# A minibinder at the surface of phosphoglycerate mutase

Our starting design was a helical minibinder of 68 residues, resting mainly through its second helix against phosphoglycerate mutase from Actinomycetes.

Here is the target: MAASLTLLLVRHGQSEWNAAGLMQGQTPHVPLTELGHQQAARAAAELAGLARDGAGPGALLSSDLLRAVQTAEHCATATGLGVGTTPALREQGYGVLEGRPSRELWDVVDWTDPHWSAEGGESLAQLHGRVAALLGQLLADPPAPVLALVTHGDTIRAAQAVAAGLGPDRLPAVTPHNGSVTRLELDG

And here is the starting binder: MIRLSEEEKDRFIQRLIDAAEAADESPSPNQLGYARSQVDFFKSKADLVREMARVFNLPGLTEEQLFG

This is the structural model for those sequences.
């Protein structure tokens, strides 16, 4: 069957907390660095290049977190699309761990349990579930045949698992780099 | 087969974090837990380095960076 929705998943450019090595989760106020803006501009140029080739996005949706919104603004300028936002595209929430150095937390997070969560945060299962709900909604009523989604590293991993019919214990190991564009096909 | 003590695994993870940060990558705790769990399943350091380079988007990653 031909694909019914193409997603272009954009990981936001480098944020100040990426550069500082701090756990971000759903912390809303962290902006892009100068490098992050350059990465966002390159992602935006990639989307615009696809548009010239007749394969570009017809709609643009973003996480509502500042680092994603700033990346989406580059994409909007380059493509001429308006930006919609949704909290459904946010990163995995880490609650009370947000703002702490991530290098100190690798053994605090229970990576073997998809239901583990920090206080005030989300489990992998919760992330997977809200991404599955969002992708299901988009597939049922796509705003365009090609859709750009500006989002976060673990959210992209969850989207890939959902599209492959895999559970929250099977997120892909690879995290896309800041400013990358990942193509994902959803079949109805 | 690579066999590392628990302390050697912790040191491996710290070196991996250092390499990722030097490349402007920000690995998640879930990725780091995956990396730690996989060390004992590789037959050679070269294979492990190749997998870590793939998972963490570190195409220039070297055996010396992880093992010194």
């Amino acid at each position: 069957m031909a694909a019914s929705l193409t997603l272009l998943l954009v990981r936001h450019g480098q944020s100040e907390w990426n550069a500082a090595g701090l756990m971000q989760g759903q912390t809303p106020h962290v902006p892009l660095t100068e490098l992050g803006h350059q990465q966002a501009a390159r992602a935006a140029a990639e989307l615009a290049g696809l548009a010239r080739d007749g394969a570009g996005p017809g709609a643009l949706l973003s996480s509502d977190l500042l680092r994603a919104v700033q990346t989406a603004e580059h994409c909007a300028t380059a493509t001429g699309l308006g930006v919609g936002t949704t909290p459904a595209l946010r990163e995995q929430g880490y609650g009370v761990l947000e703002g702490r150095p991530s290098r100190e937390l690798w053994d605090v997070v229970d990576w073997t349990d998809p239901h583990w969560s920090a206080e005030g945060g989300e489990s992998l299962a919760q992330l997977h579930g809200r991404v599955a709900a969002l992708l299901g909604q988009l597939l049922a009523d796509p705003p365009a045949p090609v859709l750009a989604l500006v989002t976060h590293g673990d959210t992209i991993r969850a989207a890939q698992a959902v599209a492959a019919g895999l559970g929250p214990d099977r997120l892909p190991a690879v995290t896309p780099h800041n400013g990358s564009v990942t193509r994902l096909e959803l079949d109805g | 087969m690579i066999r590392l003590s628990e302390e050697e695994k912790d040191r491996f993870i710290q070196r991996l974090i250092d390499a990722a940060e030097a490349a402007d990558e920000s690995p998640s705790p879930n990725q780091l837990g995956y990396a730690r769990s996989q060390v004992d399943f590789f037959k050679s350091k070269a294979d492990l380095v190749r997998e870590m380079a793939r998972v963490f988007n570190l195409p220039g990653l070297t055996e010396e960076q992880l093992f010194g």

Every structure and binding effect that follows was computed, not measured.

On the binder's helix 2, Asn30 hydrogen-bonded to target Tyr94, Tyr34 lay against target Ala173, and Ser37 met target Trp111. Helices 1 and 2 gathered around target Trp106, while helix 3 touched target Ala173 and Val174. Each candidate was built from, and compared with, the best design so far, which I'll call the baseline.

## The helical face

We begin with serine 37 to isoleucine, for which the predicted strength of binding shrank. The small serine had rested against target Trp111, and with isoleucine the binder had no reliable placement. A branched side chain may have been too bulky there.

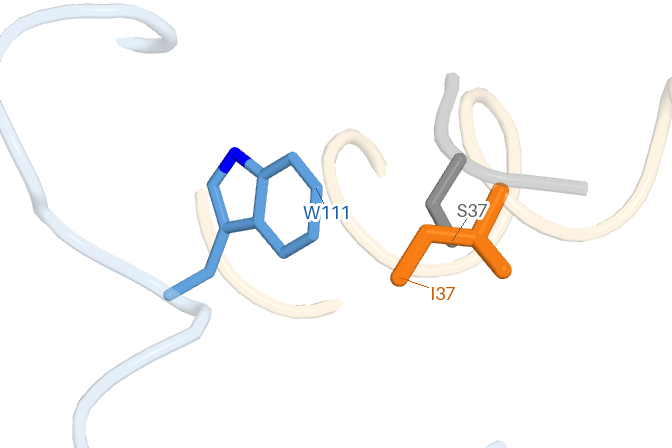
Serine 37 to isoleucine beside target Trp111, with the old side chain gray, the new one orange and target residues blue. Only one of the repeated predictions is pictured each time, with dashes for its possible hydrogen bonds; the text counts only contacts that most of the models share.

After asparagine 30 to glutamine, predicted affinity was reduced. Asparagine had hydrogen-bonded to target Tyr94, whereas the variant could not be positioned with confidence. Glutamine carries the same amide one carbon farther out, which perhaps fitted these surroundings poorly.

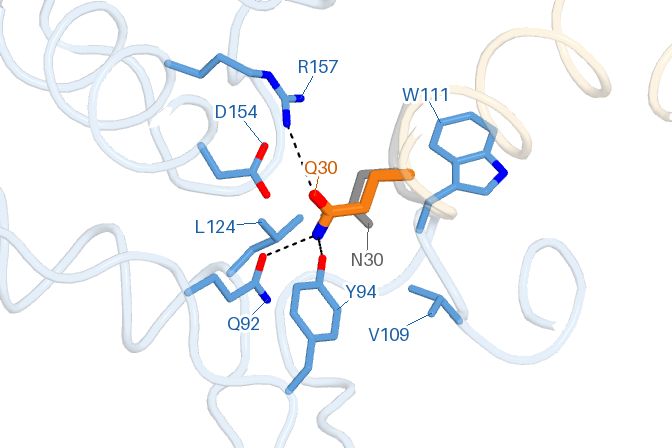
Asparagine 30 to glutamine among target Tyr94, Trp111 and Arg157.

The outcome of valine 55 to tryptophan, in helix 3, was a predicted gain in binding. Tryptophan kept valine's contact with target Ala173 and added a backbone-to-backbone hydrogen bond with target Thr175. Elsewhere, binder Gln14 and Ser28 gained hydrogen bonds to target Arg103 and Asp154, respectively. The large ring may have helped by reseating the binder. This candidate became the baseline.

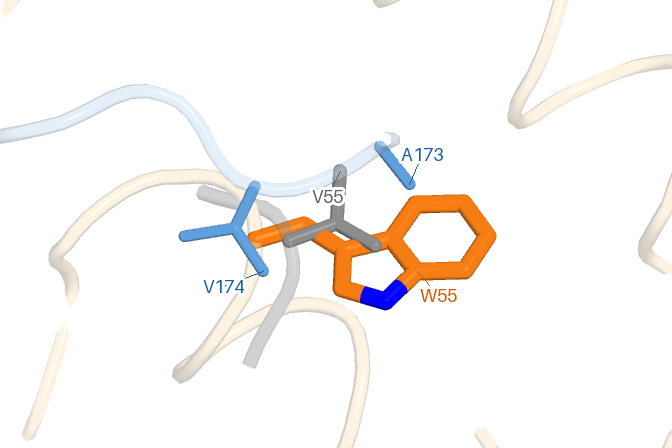
Valine 55 to tryptophan beside target Ala173 and Val174.

The candidate pairing asparagine 30 to glutamine with glutamine 31 to asparagine was predicted to perform far worse than the baseline. Binder Asn30 had hydrogen-bonded to target Tyr94 and Arg157, and its neighbour Gln31 to target Thr175 and the Ala173 backbone. With the amides swapped, no dependable arrangement emerged, and either edit could have been responsible.

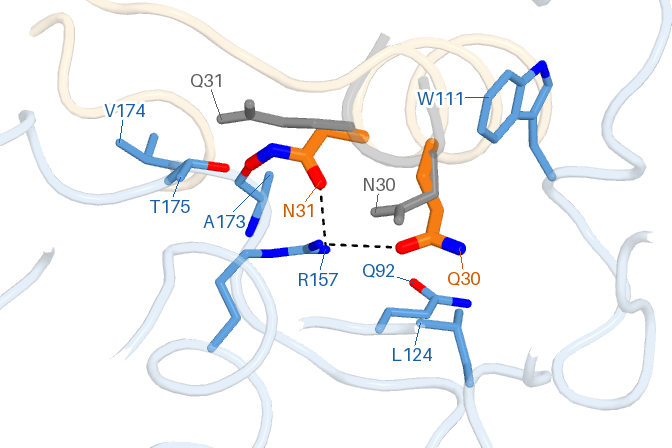
Asparagine 30 to glutamine and glutamine 31 to asparagine near target Trp111, Arg157 and Thr175.

Taken alone on this baseline, asparagine 30 to glutamine was expected to make binding far weaker. The bonds to target Tyr94 and Arg157 gave way to an uncertain placement, so binder Trp55 had apparently not helped the longer amide fit.

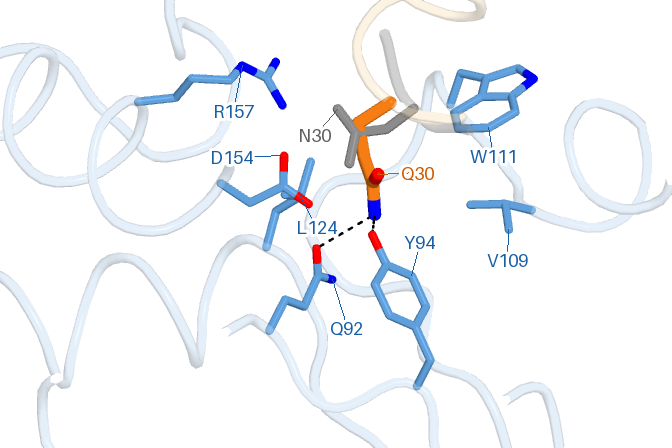
Asparagine 30 to glutamine near target Tyr94, Asp154 and Arg157.

The binder was next modified through tyrosine 34 to valine, and its predicted affinity held steady. Tyrosine had touched target Ala173; the smaller valine met target Trp111 as the binder shifted. The binder's loop gained contacts with target Arg11, Gln14 and Leu35, while helix 1 lost contacts with target Arg103 and Trp106. These changes may have cancelled out, and the edit was not kept.

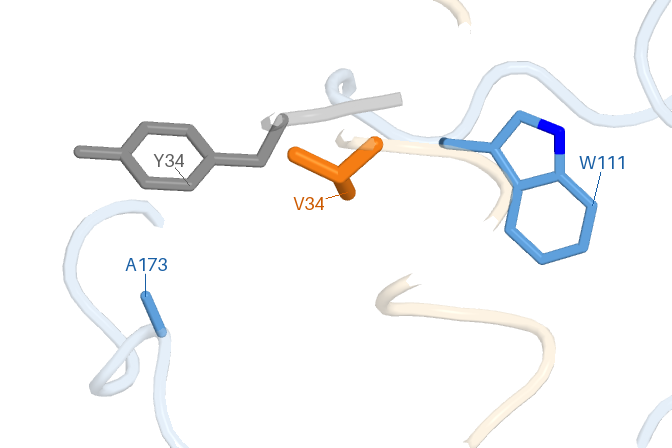
Tyrosine 34 to valine with target Trp111 and Ala173.

For glutamine 31 to asparagine, the computed strength of binding shrank sharply, and no convincing complex emerged. Glutamine had reached target Thr175 and the Ala173 backbone, and a shorter amide probably could not span the same distance.

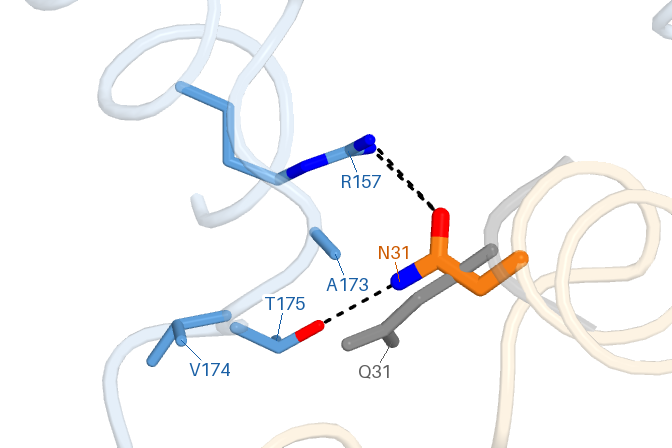
Glutamine 31 to asparagine near target Arg157, Ala173 and Thr175.

Predicted affinity after glutamine 65 to aspartate was unchanged. Neither side chain at this helix 4 position made lasting contact with the target, which probably explains why the added charge mattered little. The baseline stayed.

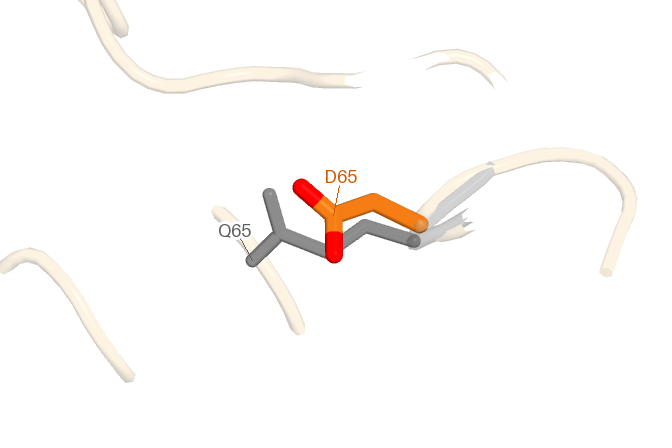
Glutamine 65 to aspartate, with no target residue close enough to draw.

The outcome of glutamine 31 to asparagine together with tryptophan 55 to isoleucine was a predicted loss of binding. The binder shifted, and its Asn31 bonded to the backbone of target Thr175 but not to Ala173. Binder Ile55 leaned on target Val174, without tryptophan's backbone bond to Thr175, and binder Asp18 lost a salt bridge to target Arg103. The loss was milder than with Asn31 alone, perhaps because the shift offered another fit.

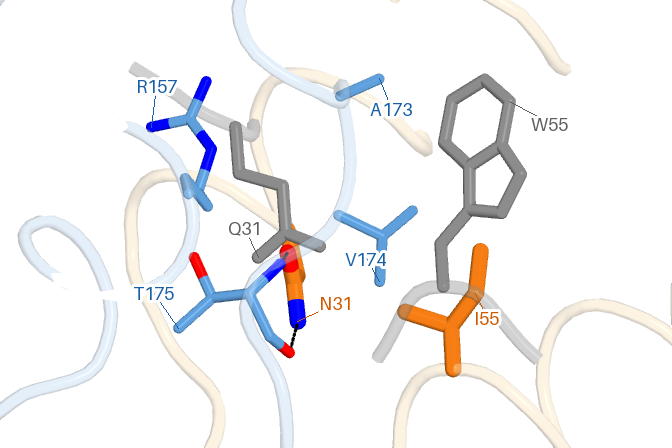
Glutamine 31 to asparagine and tryptophan 55 to isoleucine beside target Ala173, Val174 and Thr175.

## Helix 2 and the loop before it

Serine 26 to alanine performed worse than the baseline in the predictions. This loop serine had nestled against target Asn18, and without its hydroxyl the binder's position became uncertain. A polar group may suit this spot, though that contact alone does not explain the loss.

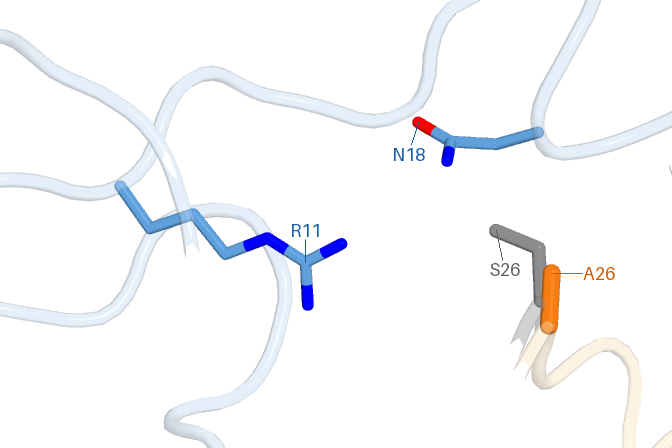
Serine 26 to alanine beside target Arg11 and Asn18.

Taken together, arginine 3 to glutamate and asparagine 30 to glutamine were expected to leave the binder far less tightly bound. Binder Arg3, near the chain's start, had no steady partner, whereas Asn30 had bonded to target Tyr94 and Arg157. The variant lacked a reliable placement, as with Gln30 alone, so the charge reversal offered no evident rescue.

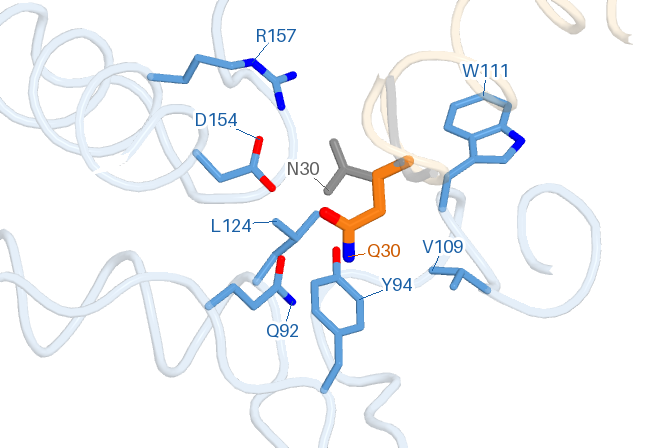
Asparagine 30 to glutamine among target Tyr94, Leu124 and Arg157.

When the edit was asparagine 30 to leucine, predicted affinity fell, and the binder found no clear seat. Leucine is close to asparagine in size, but its side chain cannot hydrogen-bond to target Tyr94 or Arg157, which suggests that polarity mattered here.

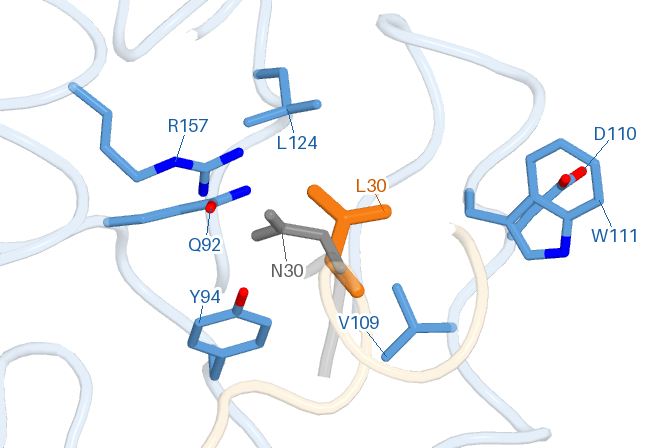
Asparagine 30 to leucine among target Tyr94, Trp111 and Arg157.

For serine 37 to methionine, the modelled strength of binding shrank greatly. Serine's contact with target Trp111 gave way to a poorly defined complex. Both a branched and a flexible hydrophobic replacement had now lost, hinting at limited room.

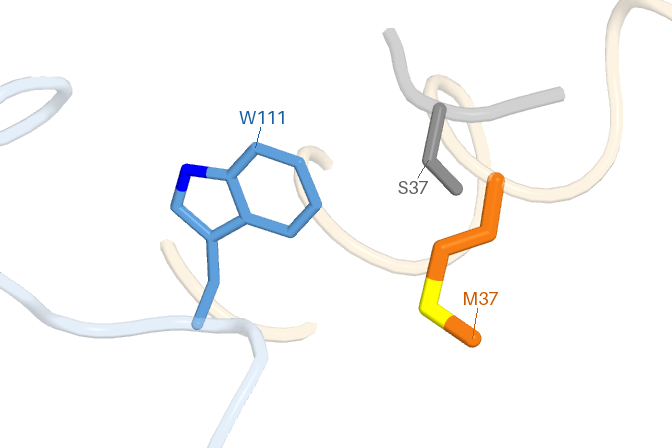
Serine 37 to methionine beside target Trp111.

After asparagine 30 to glutamine combined with tyrosine 34 to valine, predicted affinity improved. Binder Gln30 gave up the bond to target Tyr94, kept one to Arg157, and settled against target Trp111 and Leu124. Binder Val34 only grazed Trp111, leaving tyrosine's contact with target Ala173 behind. The binder's loop gained contacts with target Leu35 and His177, while helix 1 lost some with target Arg103 and Trp106.

Notice that, on the same baseline, one edit alone had been very harmful and the other neutral. Removing the tyrosine ring may have let the binder settle where the longer amide fitted. Both edits were carried forward.

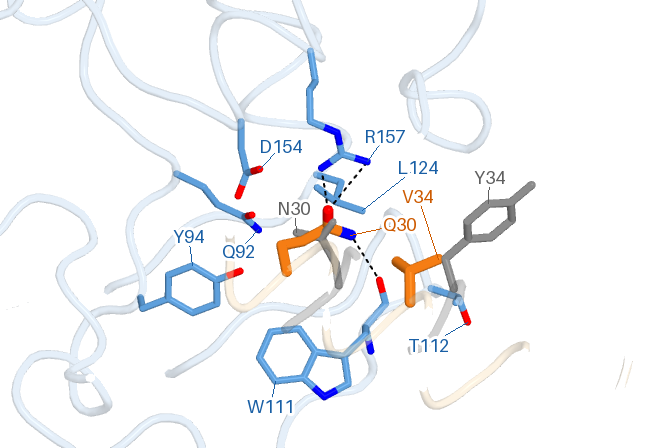
Asparagine 30 to glutamine and tyrosine 34 to valine near target Trp111, Leu124 and Arg157.

## The loop and the first turn of helix 2

The outcome of glutamate 25 to aspartate was a large predicted gain in binding. Glutamate had touched and hydrogen-bonded to target His177. Aspartate stayed against that histidine, formed a salt bridge with target Arg11, and bonded to the backbone of target Asn178. Binder Asp24 and Ser26 gained backbone hydrogen bonds to target Gln39 and Asn178, respectively, although some other bonds were lost. The shorter side chain seems to have placed the same charge more usefully, and this candidate became the baseline.

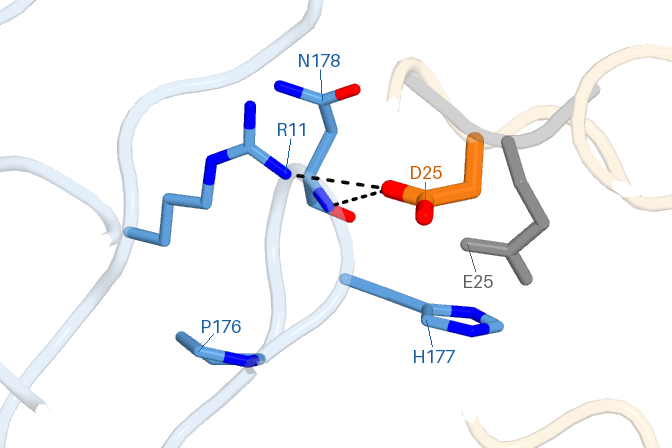
Glutamate 25 to aspartate beside target Arg11, His177 and Asn178.

Serine 28 to arginine was predicted to perform far worse than the baseline. The loop serine had hydrogen-bonded to target Asp154. Arginine made a salt bridge there and a hydrogen bond to target Thr175, but brought its positive charge close to target Arg157, which lost its bonds to binder Gln30 and Gln31. Repulsion and crowding probably outweighed the new contacts.

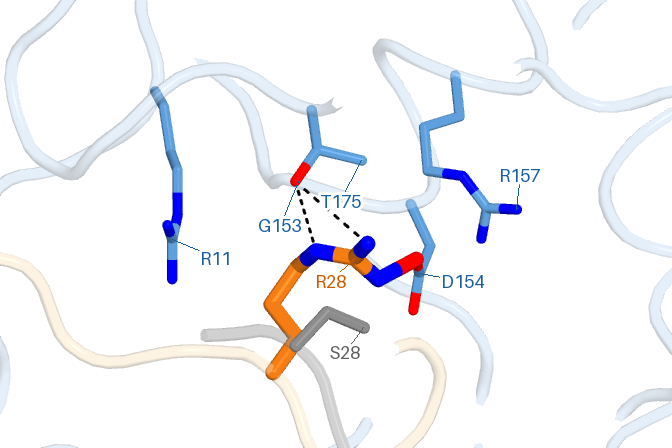
Serine 28 to arginine among target Asp154, Arg157 and Thr175.

Taken alone, aspartate 25 to leucine was expected to loosen binding greatly, and it left no trustworthy placement. Leucine has a similar shape but lacks the carboxylate, so it presumably forfeited the salt bridge to target Arg11 and the bond to the Asn178 backbone.

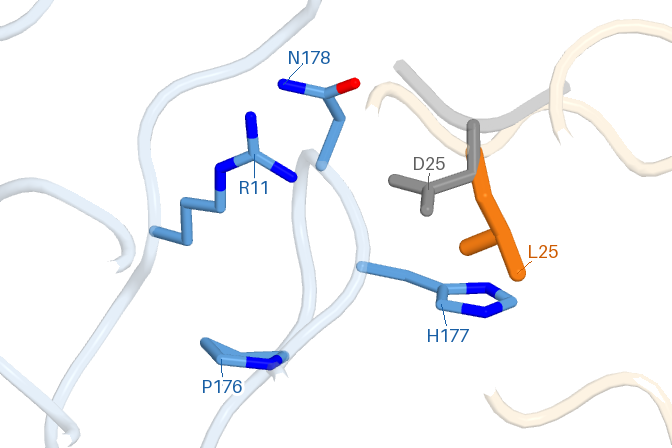
Aspartate 25 to leucine, laid onto the earlier design's pose, near target Arg11, His177 and Asn178.

With the binder modified through glutamine 31 to arginine, predicted affinity fell steeply. Glutamine had lain against target Arg157, Ala173 and Thr175, hydrogen-bonding to that arginine and to the Ala173 backbone. The variant could not be seated with confidence, plausibly because a longer, positive side chain would crowd and repel Arg157.

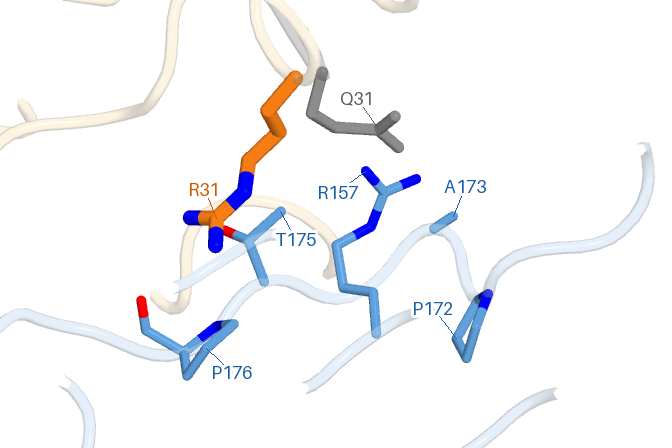
Glutamine 31 to arginine, laid onto the earlier design's pose, near target Arg157, Ala173 and Thr175.

## The interface as a whole

The best design carried glutamate 25 to aspartate, asparagine 30 to glutamine, tyrosine 34 to valine and valine 55 to tryptophan. It was predicted to bind far better than the start, through a confidently modelled interface.

Here is its sequence: MIRLSEEEKDRFIQRLIDAAEAADDSPSPQQLGVARSQVDFFKSKADLVREMARWFNLPGLTEEQLFG

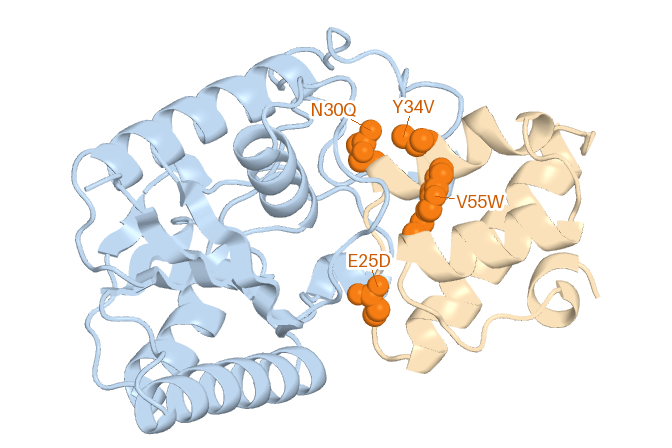
The whole final complex, with the target pale blue, the binder pale orange and the side chains that differ from the start as orange spheres.

So what does this target want? The predictions favored a closely fitted polar loop on the binder: a short acid at 25 for target Arg11, serine at 26 beside target Asn18, and a small hydrogen-bonding residue at 28 for target Asp154. On helix 2, they favored glutamines at 30 and 31 around target Arg157, though Gln30 helped only alongside valine at 34. Around these, binder Pro29 met target Met23 and Trp111, while binder Ile13, Leu32 and Arg36 covered target Trp106, contacts that no edit tested directly. At binder position 55, tryptophan was favored against target Ala173 and Thr175.

The predictions argued against arginine near target Arg157, leucine at binder positions 25 or 30, a shortened amide at 31, and hydrophobic bulk at 37. Above all, they favored polar side chains of well-matched length, judged together with their neighbours.